Client: The target is a lipoyl-binding domain-containing protein from Rhodoplanes: MAEEIRAPLAGTVQSVLVEPGATVEADDELAVLASAGTEHLVYAPCAGTVVAVRVREKAAVASGDLLLLID

The starting antibody Fv is: VH: EVQLVESGGGLVQPGGSLRLSCAASGFTLSDYYMHWVRQAPGKGLEWVAYIDPDDGDTYYADSVKGRFTISADTSKNTAYLQMNSLRAEDTAVYYCARPRSGGNLRFSSLGYWGQGTLVTVSS VL: DIQMTQSPSSLSASVGDRVTITCRASQSFLRLIAWYQQKPGKAPKLLIYSIKTLQSGVPSRFSGSRSGTDFTLTISSLQPEDFATYYCQQNSSYSFTFGQGTKVEIK

Consultant: Every structure and binding verdict here comes from computation rather than experiment.

Client: I number each chain sequentially, with H: for heavy, L: for light and no prefix for the target. The first candidate is H:Y33H + H:S109T + L:S50R. H:Y33 hydrogen-bonds to R56, H:S109 to E19, and L:S50 grazes V18, E19 and A22. Does it stick better than its parent, the starting design?

Consultant: No, predicted binding is far worse, and no reliable pose emerges. Lost hydrogen bonds or crowding around E19 could be responsible, but this candidate cannot separate the three changes.

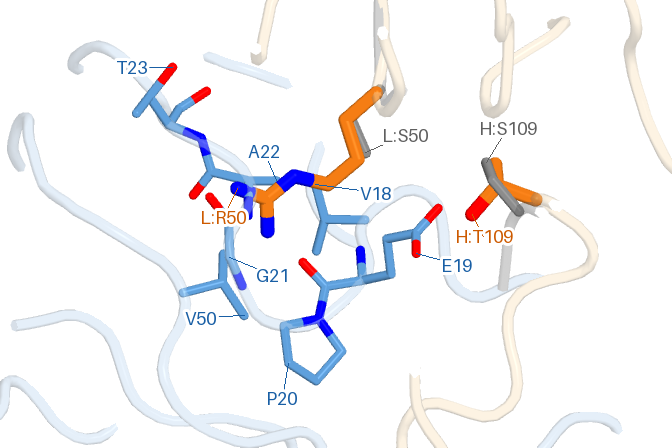
L:S50R and H:S109T are laid onto the parent's pose near target V18 to T23, with old side chains gray, new ones orange and target residues blue. Throughout, dashed lines are the polar contacts of just the one model drawn; the text counts only contacts that most of the models share.

Client: H:S101 rests against P20. Evaluate H:S101Y: better binder, worse binder, or equivalent?

Consultant: Equivalent in the prediction, so the parent stays. Tyrosine also rests on P20. L:S50 gains contact with A22, while the L:K52 salt bridge to D28 and the L:Y94 hydrogen bond to K58 disappear. There seems to be room for a ring, but no net reward.

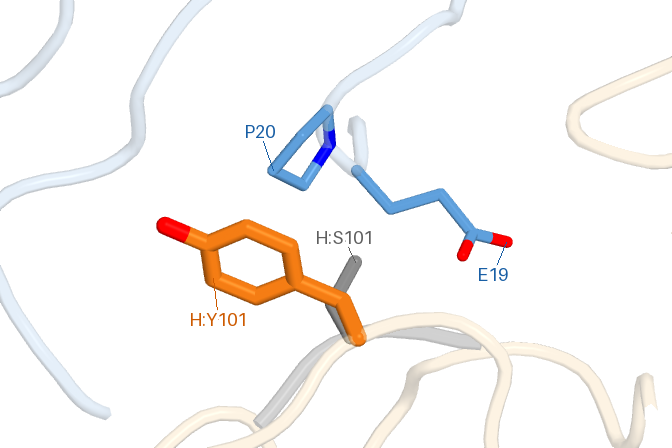
H:S101Y is shown with target E19 and P20.

Client: H:S109 hydrogen-bonds to E19 through both backbone and side chain. Is it correct that H:S109G outperforms the parent?

Consultant: No, computed performance is on par, and serine stays. Glycine keeps the backbone bond, and H:S101 picks up a hydrogen bond to E19 amid other small rearrangements. The hydroxyl looks dispensable, perhaps because a neighbour can serve the carboxylate instead.

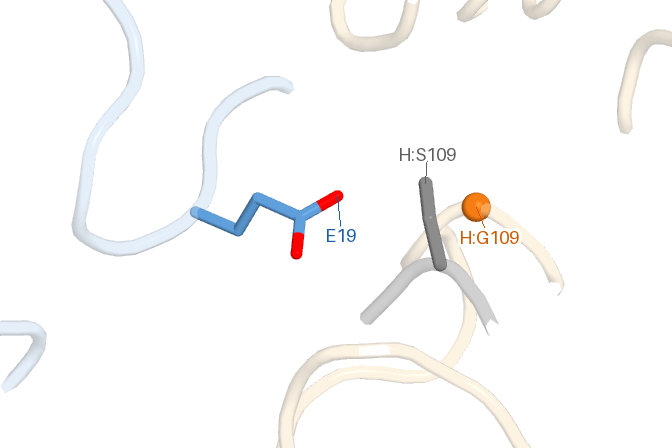
H:S109G is shown with target E19.

Client: H:R100 forms a salt bridge with E19 and bonds to the backbone of P20, which H:S101 touches. L:T53 lies against A22 and hydrogen-bonds to T23. How does H:R100K + H:S101T + L:T53L rank against the parent?

Consultant: Far below it in predicted binding, with no dependable pose. Lysine keeps the charge but lacks arginine's spread of hydrogen-bond donors, and leucine has no hydroxyl for T23. Either loss could matter.

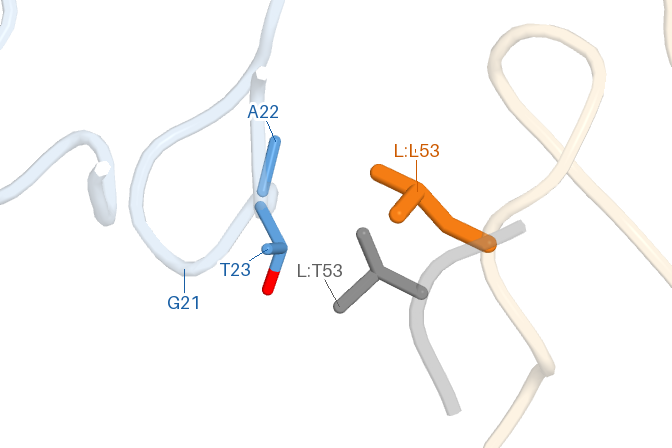
L:T53L appears beside target G21, A22 and T23.

Client: H:L105 sits against P20 and V53, H:S109 bonds to E19, and L:S93 brushes E57. Does H:L105P + H:S109G + L:S93P improve binding?

Consultant: No, binding is expected to be much worse, and the antibody cannot be placed with confidence. Since H:S109G is tolerated alone, suspicion falls on the prolines, which may distort the two CDR3 loops by restricting their backbones.

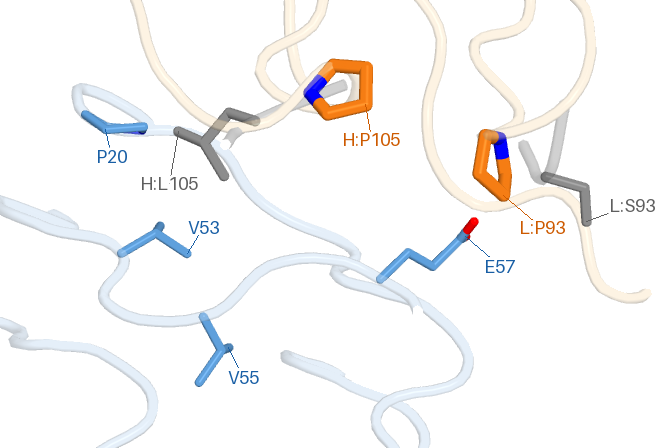
H:L105P and L:S93P are laid onto the parent's pose near target P20, V53 and E57.

Client: Evaluate L:S50R alone, where the serine lightly touches V18, E19 and A22: better, worse, or equivalent?

Consultant: A far worse binder by prediction, with no trustworthy pose. This change alone could account for the first candidate's result. Arginine might seem a good partner for E19, but it probably cannot fit the space that serine occupies.

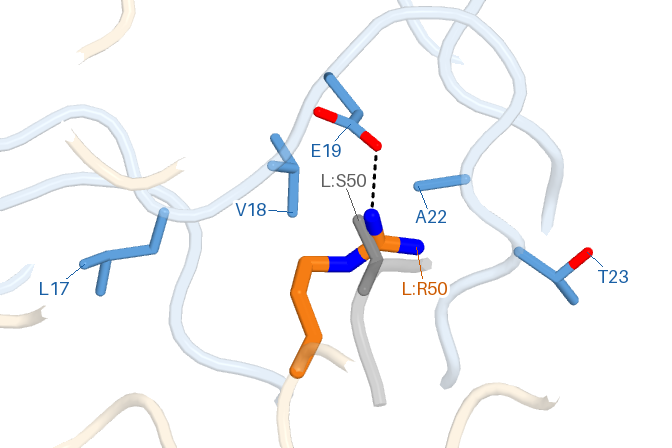
L:S50R appears among target L17, V18, E19, A22 and T23.

Client: H:D52 forms a salt bridge with R56, H:S101 touches P20, and L:L32 lies against L17 and V18. Is it correct that H:D52N + H:S101D + L:L32W beats the parent?

Consultant: No, it is predicted to underperform, and its pose is uncertain. Asparagine gives up a charge pairing, aspartate brings negative charge near E19, and tryptophan may crowd the hydrophobic patch. Any of these could contribute.

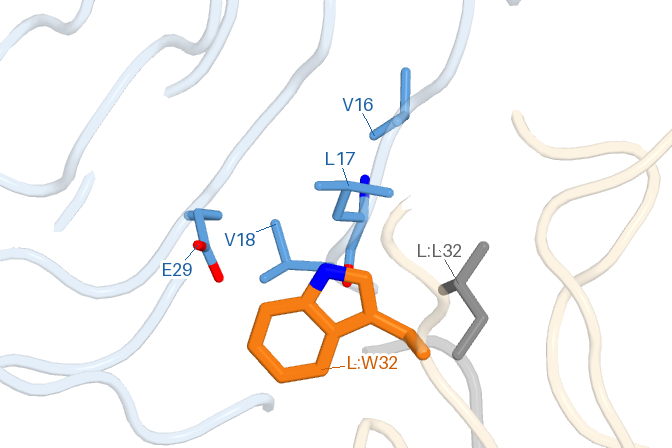
L:L32W is shown with target V16, L17, V18 and E29.

Client: H:F107 makes only glancing contact with V16, E19 and E57. Where does H:F107A rank?

Consultant: Above the parent in modelled binding, so it becomes the new parent. Alanine still skims V16 and E19. The main difference lies elsewhere: H:D52, H:D55 and H:D57 gain salt bridges to K58, while L:Y94 lets go of K58 and H:L105 leaves P20. Removing a bulky, little-used ring may let the acidic CDR-H2 loop reach that lysine.

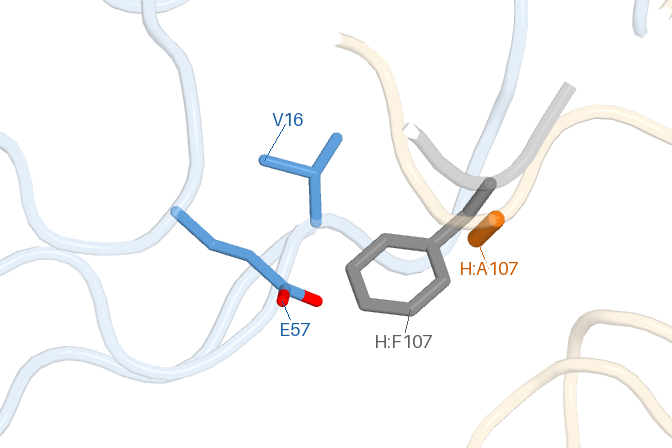
H:F107A is shown with target V16 and E57.

Client: In this parent, H:L105 touches V16 and E19, and L:F29 touches L41. L:R31 lies against L17 and forms salt bridges with D28 and E29. Does H:L105Y + L:F29E + L:R31M make the binder stick better?

Consultant: No, it worsens predicted binding. The tyrosine meets P20 and V53 and bonds to the V53 backbone, but neither new light-chain residue holds a steady contact, and H:D52 and H:D55 lose their bridges to K58. Making CDR-L1 more negative beside the acidic D28 and E29 is a plausible cost.

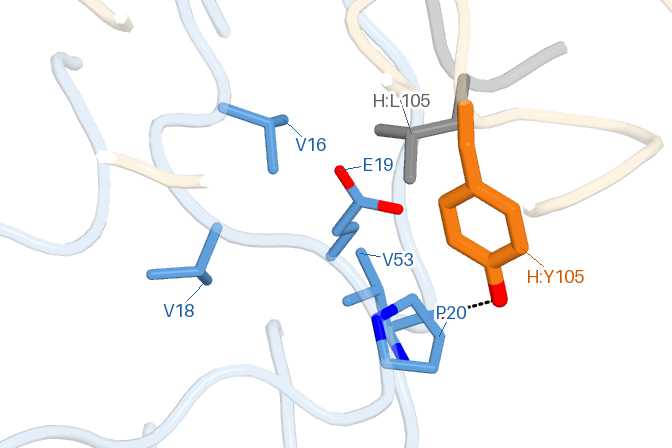
H:L105Y appears near target V16, E19, P20 and V53.

Client: H:N104 leans on R56, L:L32 touches L17 and V18, and L:Q55 has no consistent target contact. Evaluate H:N104S + L:L32P + L:Q55A: better, worse, or equivalent?

Consultant: A better binder, as computed, and all three changes join H:F107A in the parent. The pose shifts: L:P32 rests on V16 and L17, L:F29 reaches Q14, and the L:L30 backbone bonds to S15. H:S104 only grazes R56, and L:A55 still makes no steady contact. The CDR-H2 bridges to K58 vanish, and H:R106 comes close to the like-charged R56. Proline may shape CDR-L1 to suit the Q14 to V16 strand, though no single change can claim the gain.

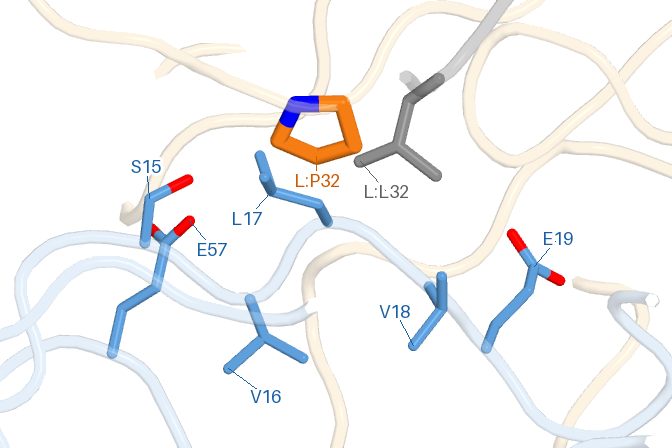
L:L32P is shown with target S15 to E19 and E57.

Client: Now H:S101 skims E19 and P20, H:R106 sits near R56, and L:N91 has no stable contact. Is it correct that H:S101P + H:R106L + L:N91Y outperforms this parent?

Consultant: No, predicted performance is on par, so it is not adopted. Leucine lies against R56 without the repulsion, tyrosine touches and hydrogen-bonds to E19, and proline makes no lasting contact. However, H:L105 and H:S108 lose their hold on E19, so gains and losses may cancel.

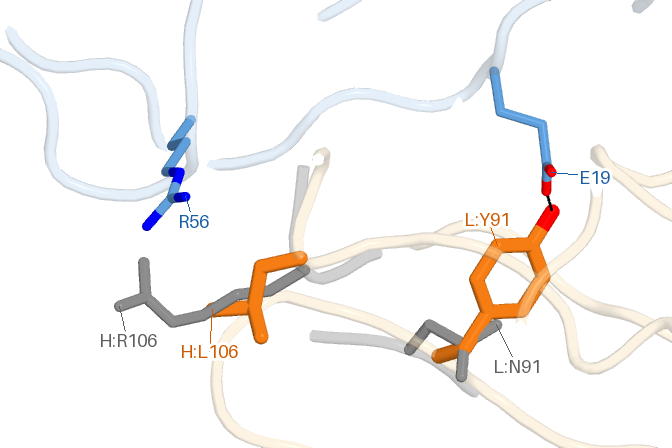
H:R106L and L:N91Y are shown with target E19 and R56.

Client: H:S108 hydrogen-bonds to E19, and L:R31 now just brushes S15 and L17. The framework residue L:Y49 covers E19, G21 and A22 and bonds to the G21 backbone. How does H:S108Y + L:R31T + L:Y49W rank?

Consultant: Far below the parent in the prediction, without a credible pose. Two larger aromatic side chains may overcrowd the surroundings of E19, and tryptophan lacks the hydroxyl that reaches G21. Their separate effects are unknown.

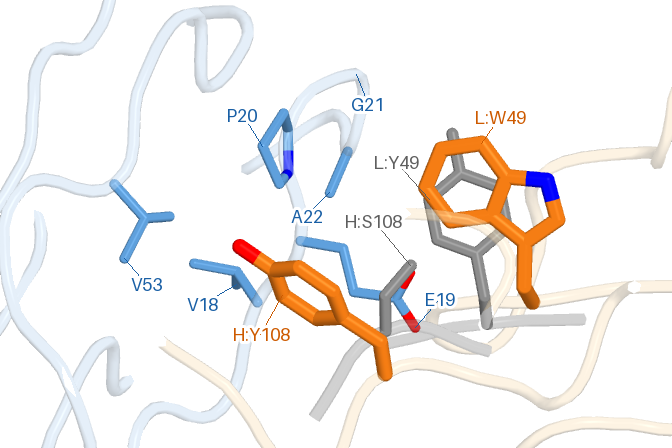
L:Y49W and H:S108Y appear near target V18 to A22 and V53.

Client: L:T53 touches A22 and hydrogen-bonds to the T23 backbone. Does L:T53V help binding?

Consultant: No, modelled binding is far worse, and no pose is convincing. Valine is nearly the same shape as threonine, with a methyl in place of the hydroxyl, so the bond to T23 is probably important. That also fits the earlier candidate containing L:T53L.

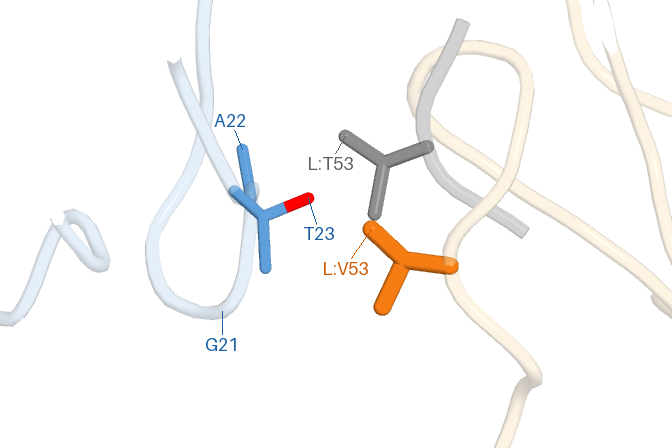
L:T53V is shown with target G21, A22 and T23.

Client: H:S108 and H:S109 both bond to E19, while L:S50 now rests on V18 and bonds to the E19 backbone. Evaluate H:S108D + H:S109A + L:S50N against the parent.

Consultant: A far worse binder by prediction, with no reliable placement. All three changes converge on E19. Aspartate may repel it, alanine removes a hydroxyl, and asparagine may be too large, but the blame cannot be divided.

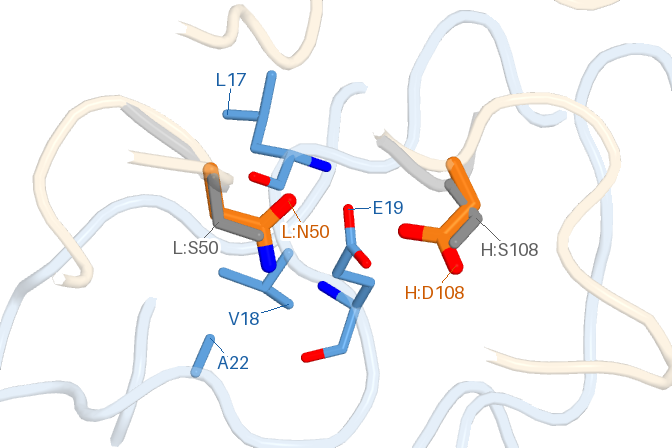
L:S50N and H:S108D are laid onto the parent's pose near target L17, V18, E19 and A22.

Client: L:S50T alters that same serine against V18 and the E19 backbone. Is it correct that it outperforms the parent?

Consultant: No, it is predicted to underperform by a wide margin. Threonine touches L17, V18 and E19, but the hydrogen bond to the backbone is gone, and L:P32 loses V16. Even one added methyl appears to disturb the fit, consistent with the arginine and asparagine candidates.

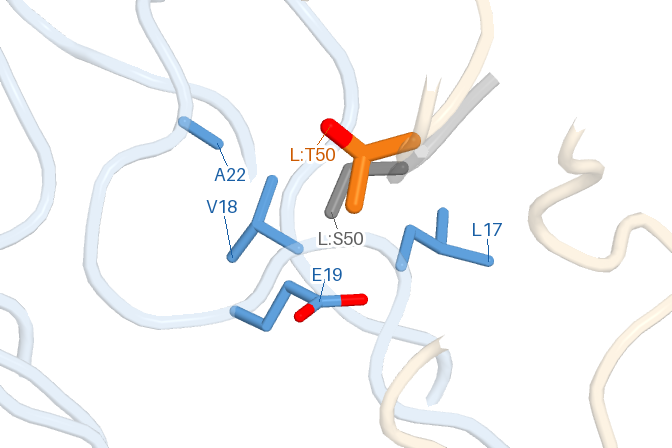
L:S50T is shown with target L17, V18, E19 and A22.

Client: L:F29 touches Q14, L:P32 sits on V16 and L17, and L:S50 holds V18 and E19. Where does L:F29K + L:P32V + L:S50R rank?

Consultant: Far below the parent in expected binding, with the pose unresolved. L:S50R is the likeliest cause, given its effect alone on the starting design, although replacing two CDR-L1 contacts may add to the damage.

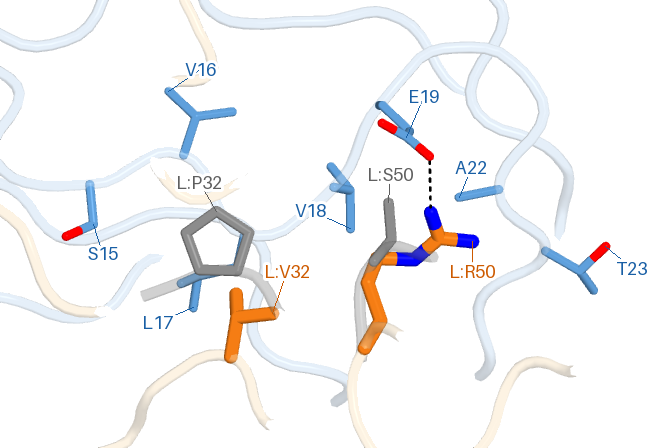
L:S50R and L:P32V appear near target S15 to E19, A22 and T23.

Client: Which design is best overall?

Consultant: The one carrying H:N104S + H:F107A + L:L32P + L:Q55A. It is predicted to bind far better than the start, with moderate confidence in its interface. Its sequence is: VH: EVQLVESGGGLVQPGGSLRLSCAASGFTLSDYYMHWVRQAPGKGLEWVAYIDPDDGDTYYADSVKGRFTISADTSKNTAYLQMNSLRAEDTAVYYCARPRSGGSLRASSLGYWGQGTLVTVSS VL: DIQMTQSPSSLSASVGDRVTITCRASQSFLRPIAWYQQKPGKAPKLLIYSIKTLASGVPSRFSGSRSGTDFTLTISSLQPEDFATYYCQQNSSYSFTFGQGTKVEIK

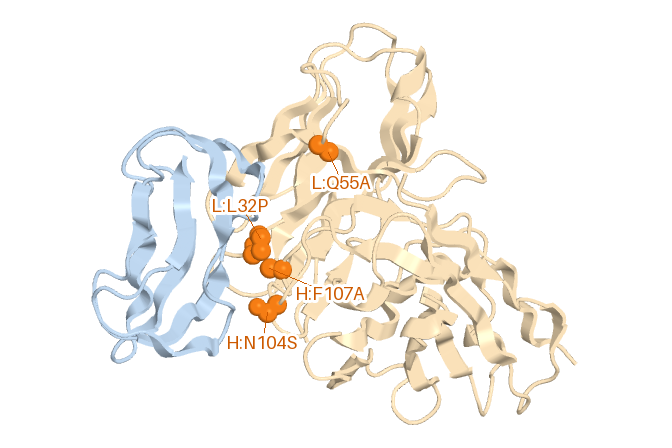
The whole final complex shows the target in pale blue, the binder in pale orange and the side chains that differ from the start as orange spheres.

Client: What does this target want from a binder?

Consultant: The predictions favor surrounding E19 with a positive charge and small hydrogen-bond donors: H:R100, H:S108 and H:S109, whose backbone can suffice. They also favor hydroxyls that meet the target's backbone, with L:S50 at E19, L:Y49 at G21 and L:T53 at T23. Single changes give the clearest support for keeping L:S50 and L:T53.

Around that centre, the favored design places nonpolar H:L105 on P20 and V53 and L:P32 on V16 and L17, while positive L:K52 and L:R66 pair with D28 and E29. Alanine is preferred to phenylalanine at H:107, and H:101 takes serine or tyrosine about equally well.

Avoid enlarging L:S50 or removing the L:T53 hydroxyl. On the weaker evidence of combined changes, also avoid acidic or bulky residues at H:108, added negative charge facing D28 and E29, and prolines at H:105 and L:93.